Mutating a nanobody against a PilZ domain-containing protein

The nanobody in this study covered a patch of strands and adjoining loops on a PilZ domain-containing protein from Subtercola. The patch offered two arginines and an aspartate, some nonpolar side chains, and exposed backbone available for hydrogen bonding. All structures and binding outcomes described here were computed, not measured.

Target sequence: MLARRTSAPPSSLRPMPPPAPTSNPDAEPAYAVPLRVDRGAAPVYRIINVGHEPLDGLTFSLIGSGVMQTGSPRRLDVGGTLDVIIRGEDLARRSVLVVRWFRPSGDEYLWRVSF

Starting nanobody: EVKLVESGGGLVQPGGSLRLSCAASGSLSSLVLAGWYRQTPGKQRDLVADITINGNTLYGDSVKGRFTISRDNTKNTVYLQMNSLKPEDTAVYYCYGVDYDNLEYWGQGTQVTVSS

Predicted structure:
Amino acid sequence: MLARRTSAPPSSLRPMPPPAPTSNPDAEPAYAVPLRVDRGAAPVYRIINVGHEPLDGLTFSLIGSGVMQTGSPRRLDVGGTLDVIIRGEDLARRSVLVVRWFRPSGDEYLWRVSF
Amino acid sequence: EVKLVESGGGLVQPGGSLRLSCAASGSLSSLVLAGWYRQTPGKQRDLVADITINGNTLYGDSVKGRFTISRDNTKNTVYLQMNSLKPEDTAVYYCYGVDYDNLEYWGQGTQVTVSS
Repeated sequence: MLARRTSAPPSSLRPMPPPAPTSNPDAEPAYAVPLRVDRGAAPVYRIINVGHEPLDGLTFSLIGSGVMQTGSPRRLDVGGTLDVIIRGEDLARRSVLVVRWFRPSGDEYLWRVSF
Repeated sequence: EVKLVESGGGLVQPGGSLRLSCAASGSLSSLVLAGWYRQTPGKQRDLVADITINGNTLYGDSVKGRFTISRDNTKNTVYLQMNSLKPEDTAVYYCYGVDYDNLEYWGQGTQVTVSS
């Protein structure tokens, strides 16, 4: 599963990453989503960093029905976990969780997670 | 590459205990997440417990308080201590792991039977 890279923040904060043209493997290697969502203890959903690097600015948005506890952006070190509490009826049909984070490079990524 | 081999399953009476072991060929420290699922015939695999490289644990609701997961990276082994066993715990128990590329590894499974 691949994370979708968004546009870079304002240029004064970090170098602009190279553009990722469609199907150009020489521009940048594919970036696999470094997160797992453990749904086994709903309404508590555990997010685990299973990648090689810490992630920063981790935030969550709920699209659709349901109620989510909000929080400040979080850092998530390798092997670290975060719990997100999301309540609602039929979340799998009616809702999508959007996860946003930054890599140490400063690049921003979004991941749409079905319940 | 990591291969996982379970041991410690068997027949036990209700109220008894078993300790499952999962030996990792190669290095267990290459797995950021390791744990156990179980499956009864005709049902999907259910999470029993898992543990991250940092020691964070998660337990399925039906086993919380009775089962304890641990990992020993120096022995390349993940343990599941199962106490106060019930007939409902009868299942094939599978060790699993996730590496730092988010790839999954699964063992062959070991049968646990809780019966008088």

Residues are numbered sequentially along each chain, not by an antibody scheme. Initially, the binder's CDR1 loop lay against target Ile48 and Val50. CDR2 reached target Arg46 and the backbone around Gly79, while CDR3 met target Val33, Arg36, Val50 and His52. Each design was made from the best design so far, and its mutations were kept only if it ranked higher.

The first mutation, L58T, replaced a CDR2 leucine that rested against target Asp38, Ala41 and Arg46. Predicted affinity was higher, and L58T was kept. Thr58 stayed against Arg46 and added a hydrogen bond to it. Neighboring contacts also rearranged, so that bond need not explain the gain.

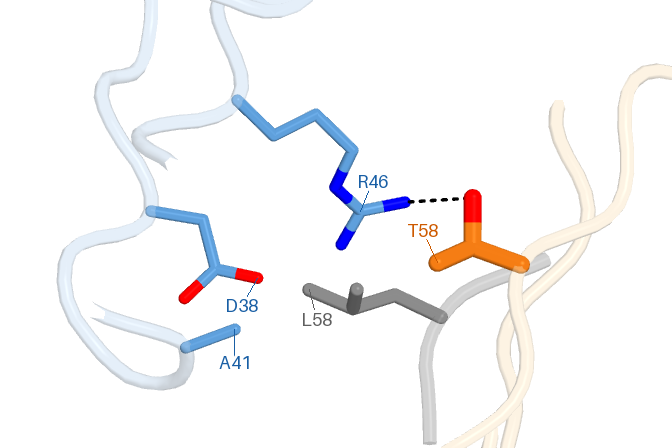
L58T beside target Asp38, Ala41 and Arg46, with the old side chain gray, the new one orange and target residues blue. Here and below, any dashes link polar atoms that lie close in one sampled model; the discussion ignores those that don't recur across predictions.

N56G+T58E changed binder Asn56, hydrogen-bonded to the backbone of target Gly79, and Thr58, bonded to target Arg46. Computed binding went down. Gly56 made no lasting contact, and Glu58 touched Arg46 without forming a salt bridge. Either lost hydrogen bond may have mattered, as may the added charge.

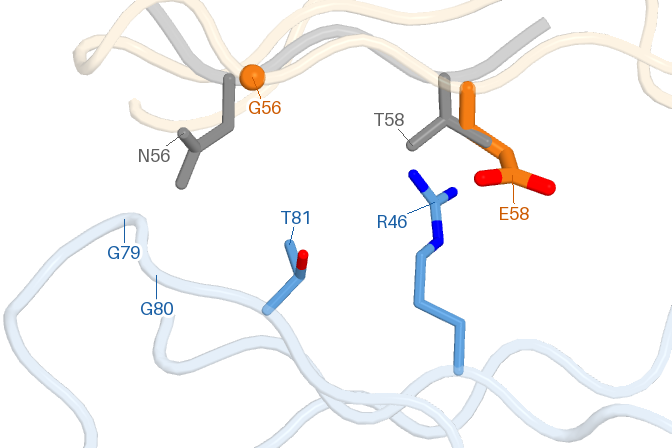
N56G+T58E with target Arg46, Gly79, Gly80 and Thr81.

In CDR3, E104K reversed the charge of a glutamate that lay along target Arg36 and formed a salt bridge with it. The design ranked far lower and could not be placed reliably on the target. Lysine probably turned an attraction into a repulsion.

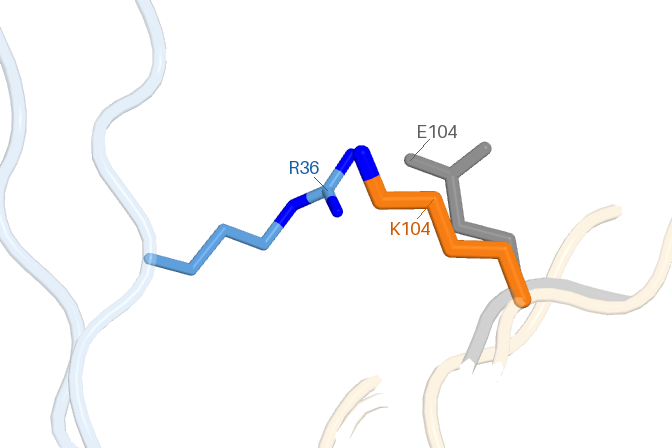
E104K laid onto the earlier pose, beside target Arg36.

T58F put an aromatic ring in place of the binder threonine hydrogen-bonded to target Arg46. Predicted affinity was about the same, so threonine stayed. Phe58 leaned on Arg46 without that bond, suggesting that the position did not require a hydroxyl group.

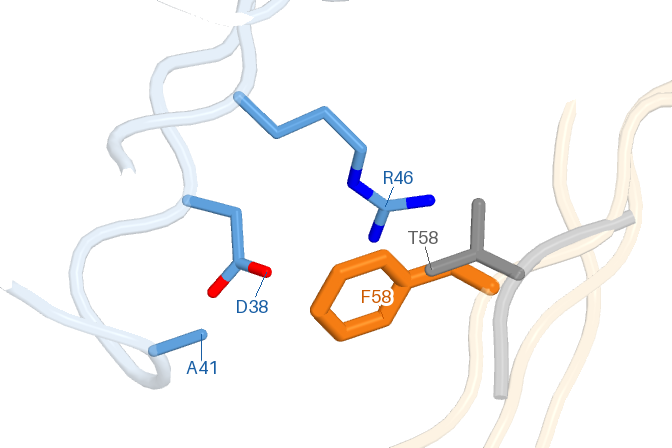
T58F near target Asp38, Ala41 and Arg46.

V32A trimmed a CDR1 valine that sat against target Val50. Computed binding was essentially unchanged. Ala32 still reached Val50, so a single methyl group seemed sufficient for this nonpolar contact.

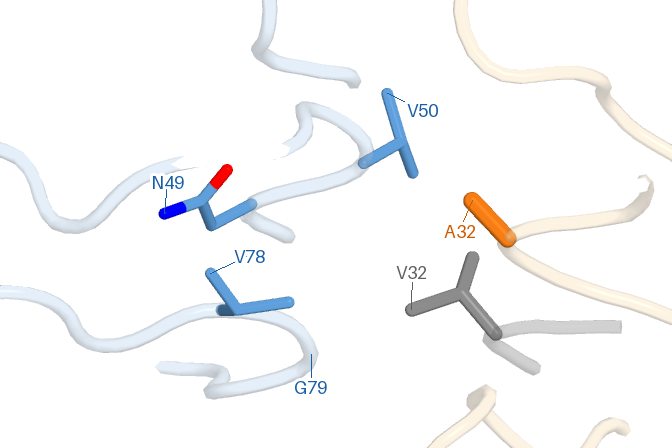
V32A with target Asn49, Val50, Val78 and Gly79.

Binder Asn54 hydrogen-bonded to the backbone of target Val78 and touched Gly79. With N54R, the design ranked lower. Arg54 contacted both residues and formed a salt bridge with target Asp77, but lost the backbone bond. Accommodating a long, flexible side chain may have cost more than the salt bridge returned.

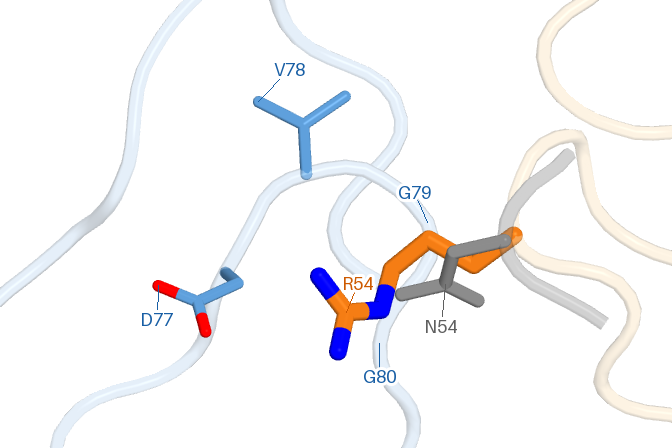
N54R beside target Asp77, Val78, Gly79 and Gly80.

N102S shortened a CDR3 asparagine that hydrogen-bonded to the backbone of target Leu35 and touched Val50. Predicted affinity was far lower, and no dependable pose emerged. Serine is also polar, but probably lacked the reach of the amide, which can donate and accept hydrogen bonds through separate atoms.

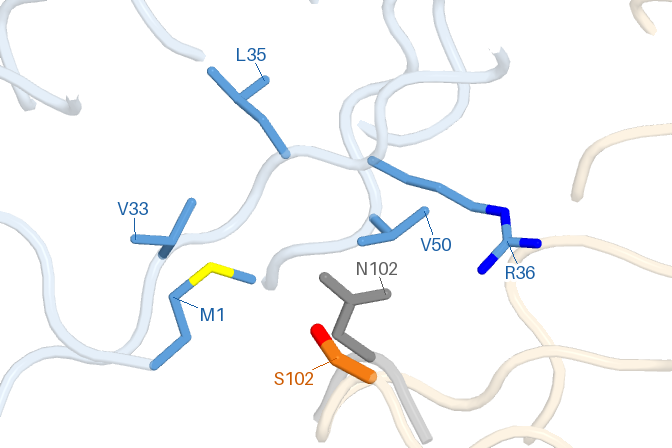
N102S laid onto the earlier pose, near target Val33, Leu35, Arg36 and Val50.

D99S removed the charge from a CDR3 residue that only grazed target Val50. The ranking hardly moved. Ser99 was just as peripheral, and new hydrogen bonds from binder Asp101 to target Val50 and His52 brought no evident benefit.

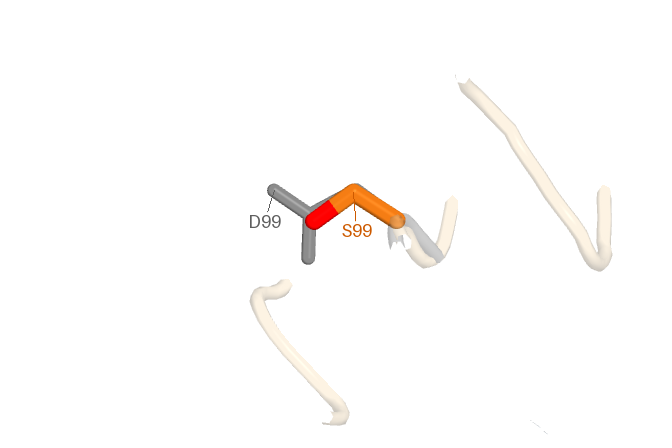
D99S, with no target residue near enough to draw.

D50N+T58D altered two binder partners of target Arg46: Asp50, which made a salt bridge, and Thr58, which made a hydrogen bond. Computed binding went down sharply. Asn50 hydrogen-bonded to target Asp38 instead, while Asp58 touched Arg46 but sat near the negative Asp38. Net charge was preserved, yet moving it apparently traded a salt bridge for a repulsion. The share of each mutation was unresolved.

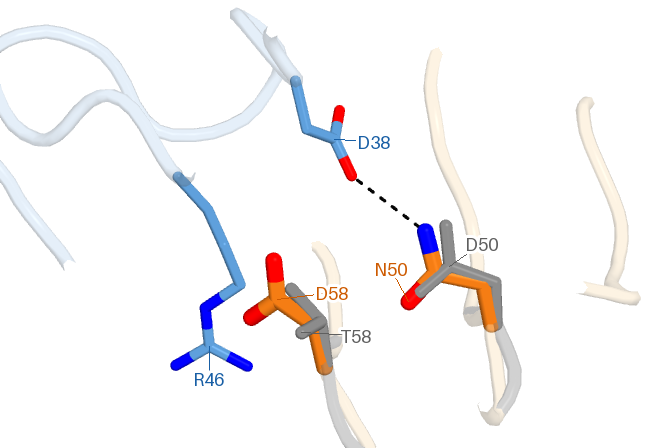
D50N+T58D with target Asp38 and Arg46, the old binder laid onto the new pose.

V32F enlarged the binder side chain resting on target Val50. This design ranked far lower, and its placement was uncertain. Since alanine had been tolerated, the likely problem was too little room for the ring.

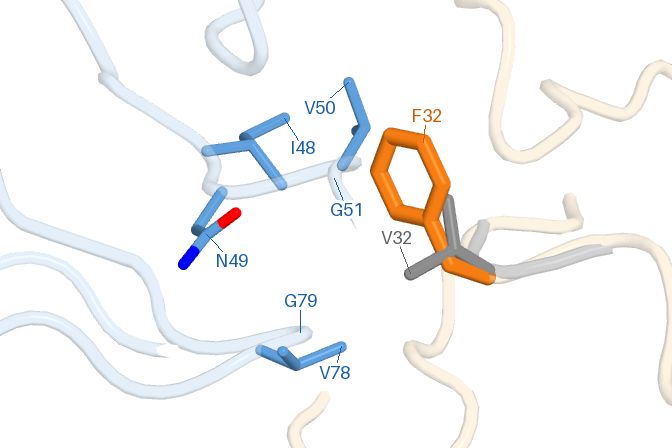
V32F laid onto the earlier pose, among target Ile48, Asn49, Val50, Gly51, Val78 and Gly79.

V32P exchanged the same valine, beside target Val50, for proline. Computed binding went up, making L58T+V32P the best design so far. Pro32 kept the contact, and binder Leu33 and Tyr100 moved onto Val50 as Val98 and Asn102 left it. Proline is compact and restricts the backbone, so it may have steadied CDR1 in a suitable shape.

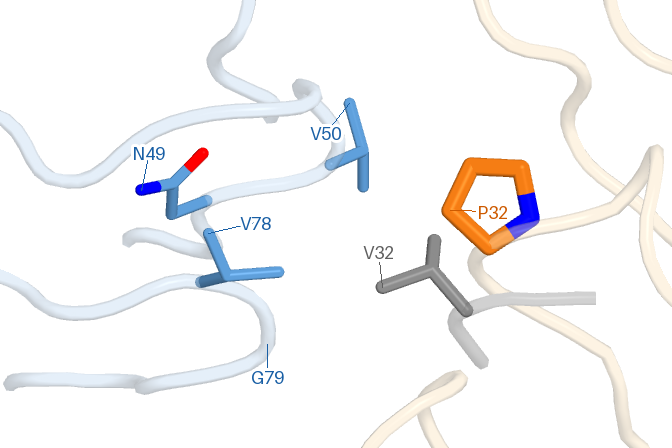
V32P with target Asn49, Val50, Val78 and Gly79.

T52V+N102S changed two binder residues hydrogen-bonded to the target backbone, Thr52 at Gly79 and Asn102 now at both Val33 and Leu35. Predicted affinity was much lower, with no trustworthy model of the complex. Valine lacks threonine's hydroxyl, but N102S alone had already caused a large drop, so the effect of T52V remained unknown.

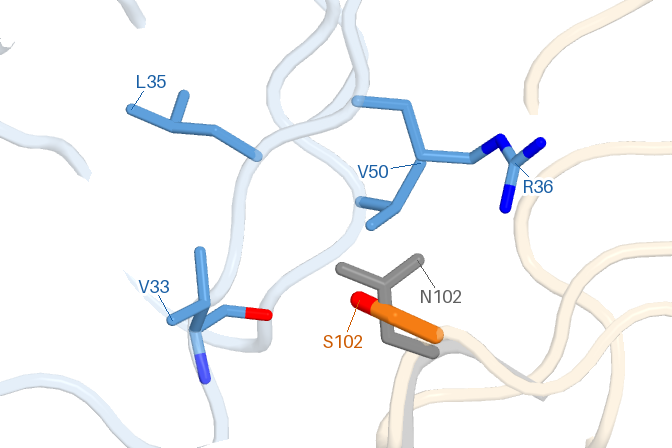
N102S from this pair laid onto the earlier pose, with target Val33, Leu35, Arg36 and Val50.

V98I+E104D made conservative changes to two CDR3 residues lying against target Arg36. The design ranked about level with the best design so far. Ile98 still touched Arg36, and the shorter Asp104 lost its packing but kept the salt bridge. Taken with E104K, this suggested that charge mattered more than length at position 104.

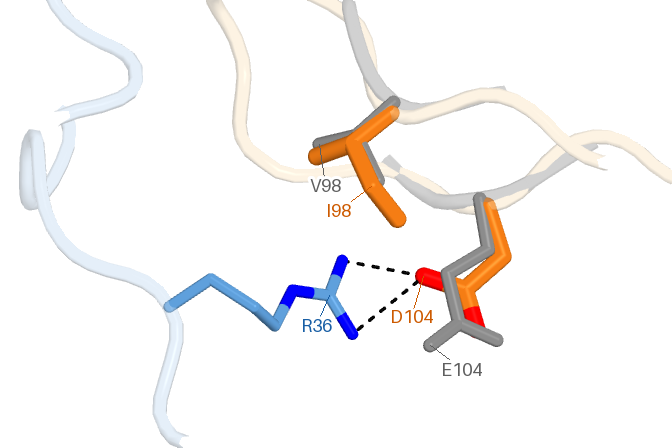
V98I+E104D around target Arg36.

Y100H placed a smaller ring where the binder's tyrosine covered target Val50, Gly51 and His52. Computed binding stayed about where it was, and tyrosine was retained. His100 lay against Gly51 and His52 and hydrogen-bonded to the backbone of Val50 and Gly51, perhaps offsetting the packing it lost.

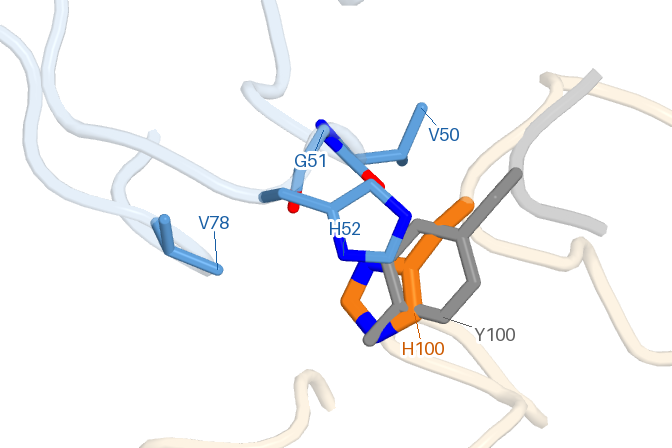
Y100H beside target Val50, Gly51, His52 and Val78.

P32D introduced an acid where the binder's proline met target Val50. Predicted affinity was far lower, and the binding geometry could not be settled. A carboxylate is costly to strip of water, and a nonpolar neighbor presumably offered nothing in return.

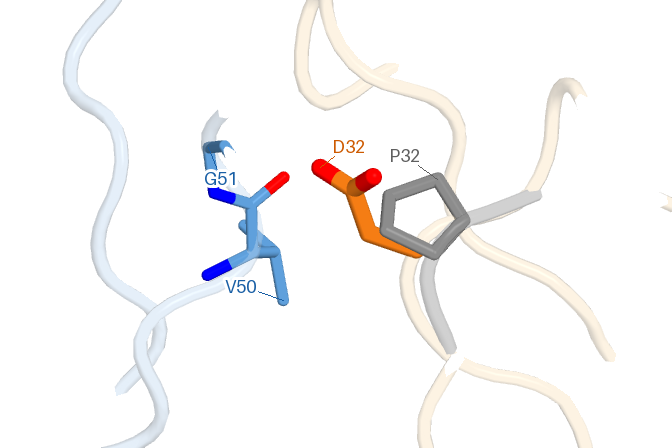
P32D laid onto the earlier pose, next to target Val50 and Gly51.

N54A+T58A cut back two CDR2 side chains, Asn54 hydrogen-bonded to the backbone of target Val78 and Thr58 to target Arg46. The design ranked higher, and both mutations were carried forward. The binder shifted, with Ala54 against target Gly79 and Ala58 against Arg46. Smaller side chains may have allowed a better fit, though neither mutation could be credited separately.

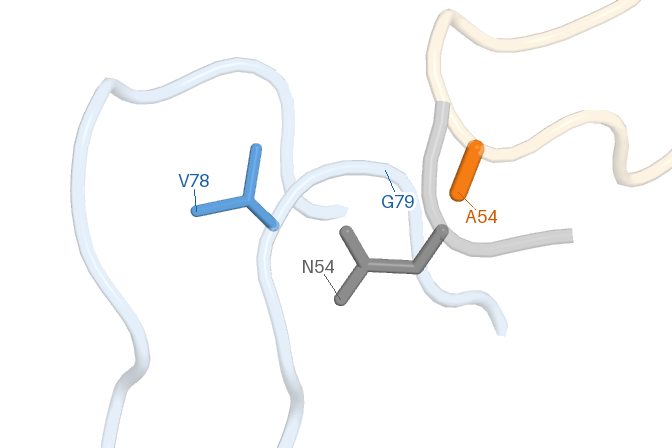
N54A from this pair, beside target Val78 and Gly79.

T52S removed a methyl group from the binder threonine that touched target Gly79 and hydrogen-bonded to its backbone. Computed binding went down. The pose moved, but Ser52 preserved both interactions, so the contacts did not explain the loss.

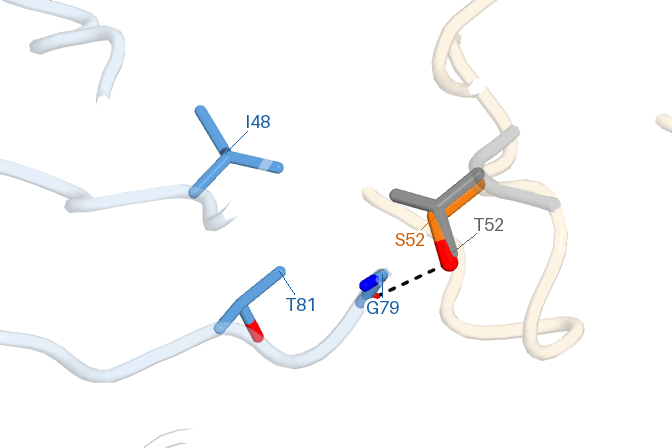
T52S with target Ile48, Gly79 and Thr81.

The best design overall was V32P+N54A+T58A. It ranked far higher than the starting nanobody, and its interface was predicted with confidence.

Final nanobody: EVKLVESGGGLVQPGGSLRLSCAASGSLSSLPLAGWYRQTPGKQRDLVADITIAGNTAYGDSVKGRFTISRDNTKNTVYLQMNSLKPEDTAVYYCYGVDYDNLEYWGQGTQVTVSS

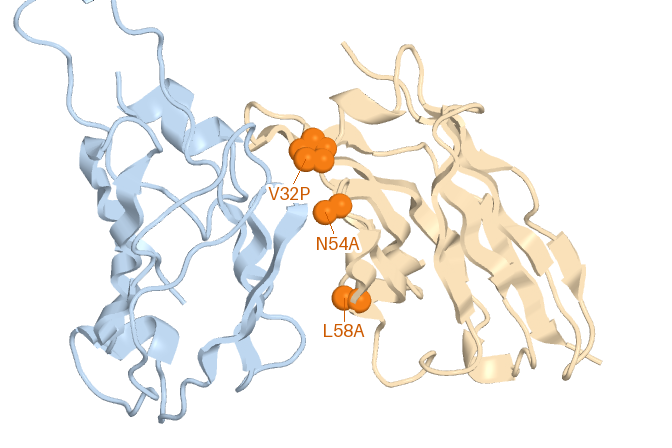
The final complex, with the target pale blue, the binder pale orange and side chains that differ from the start as orange spheres.

Against this target, the predictions favored an acidic partner for each arginine: binder Asp50 for target Arg46, and glutamate or aspartate at binder position 104 for target Arg36, with valine or isoleucine alongside at 98. They also favored retaining hydrogen bonds to the target backbone, from binder Asn102 to Val33 and Leu35, and from binder Thr52 and Asn56 to Gly79. Target Val50 was best met by a compact nonpolar residue at binder position 32, preferably proline, accompanied by Leu33 and a ring at 100. Alanines at binder positions 54 and 58 were favored as a pair.

The predictions disfavored a bulky ring or an acid at binder position 32, lysine at 104, arginine at 54, and serine at 52 or 102. Acids at 58, near target Asp38, appeared only in lower-ranked designs, although always with a second mutation. An added salt bridge or hydrogen bond did not by itself ensure higher predicted affinity.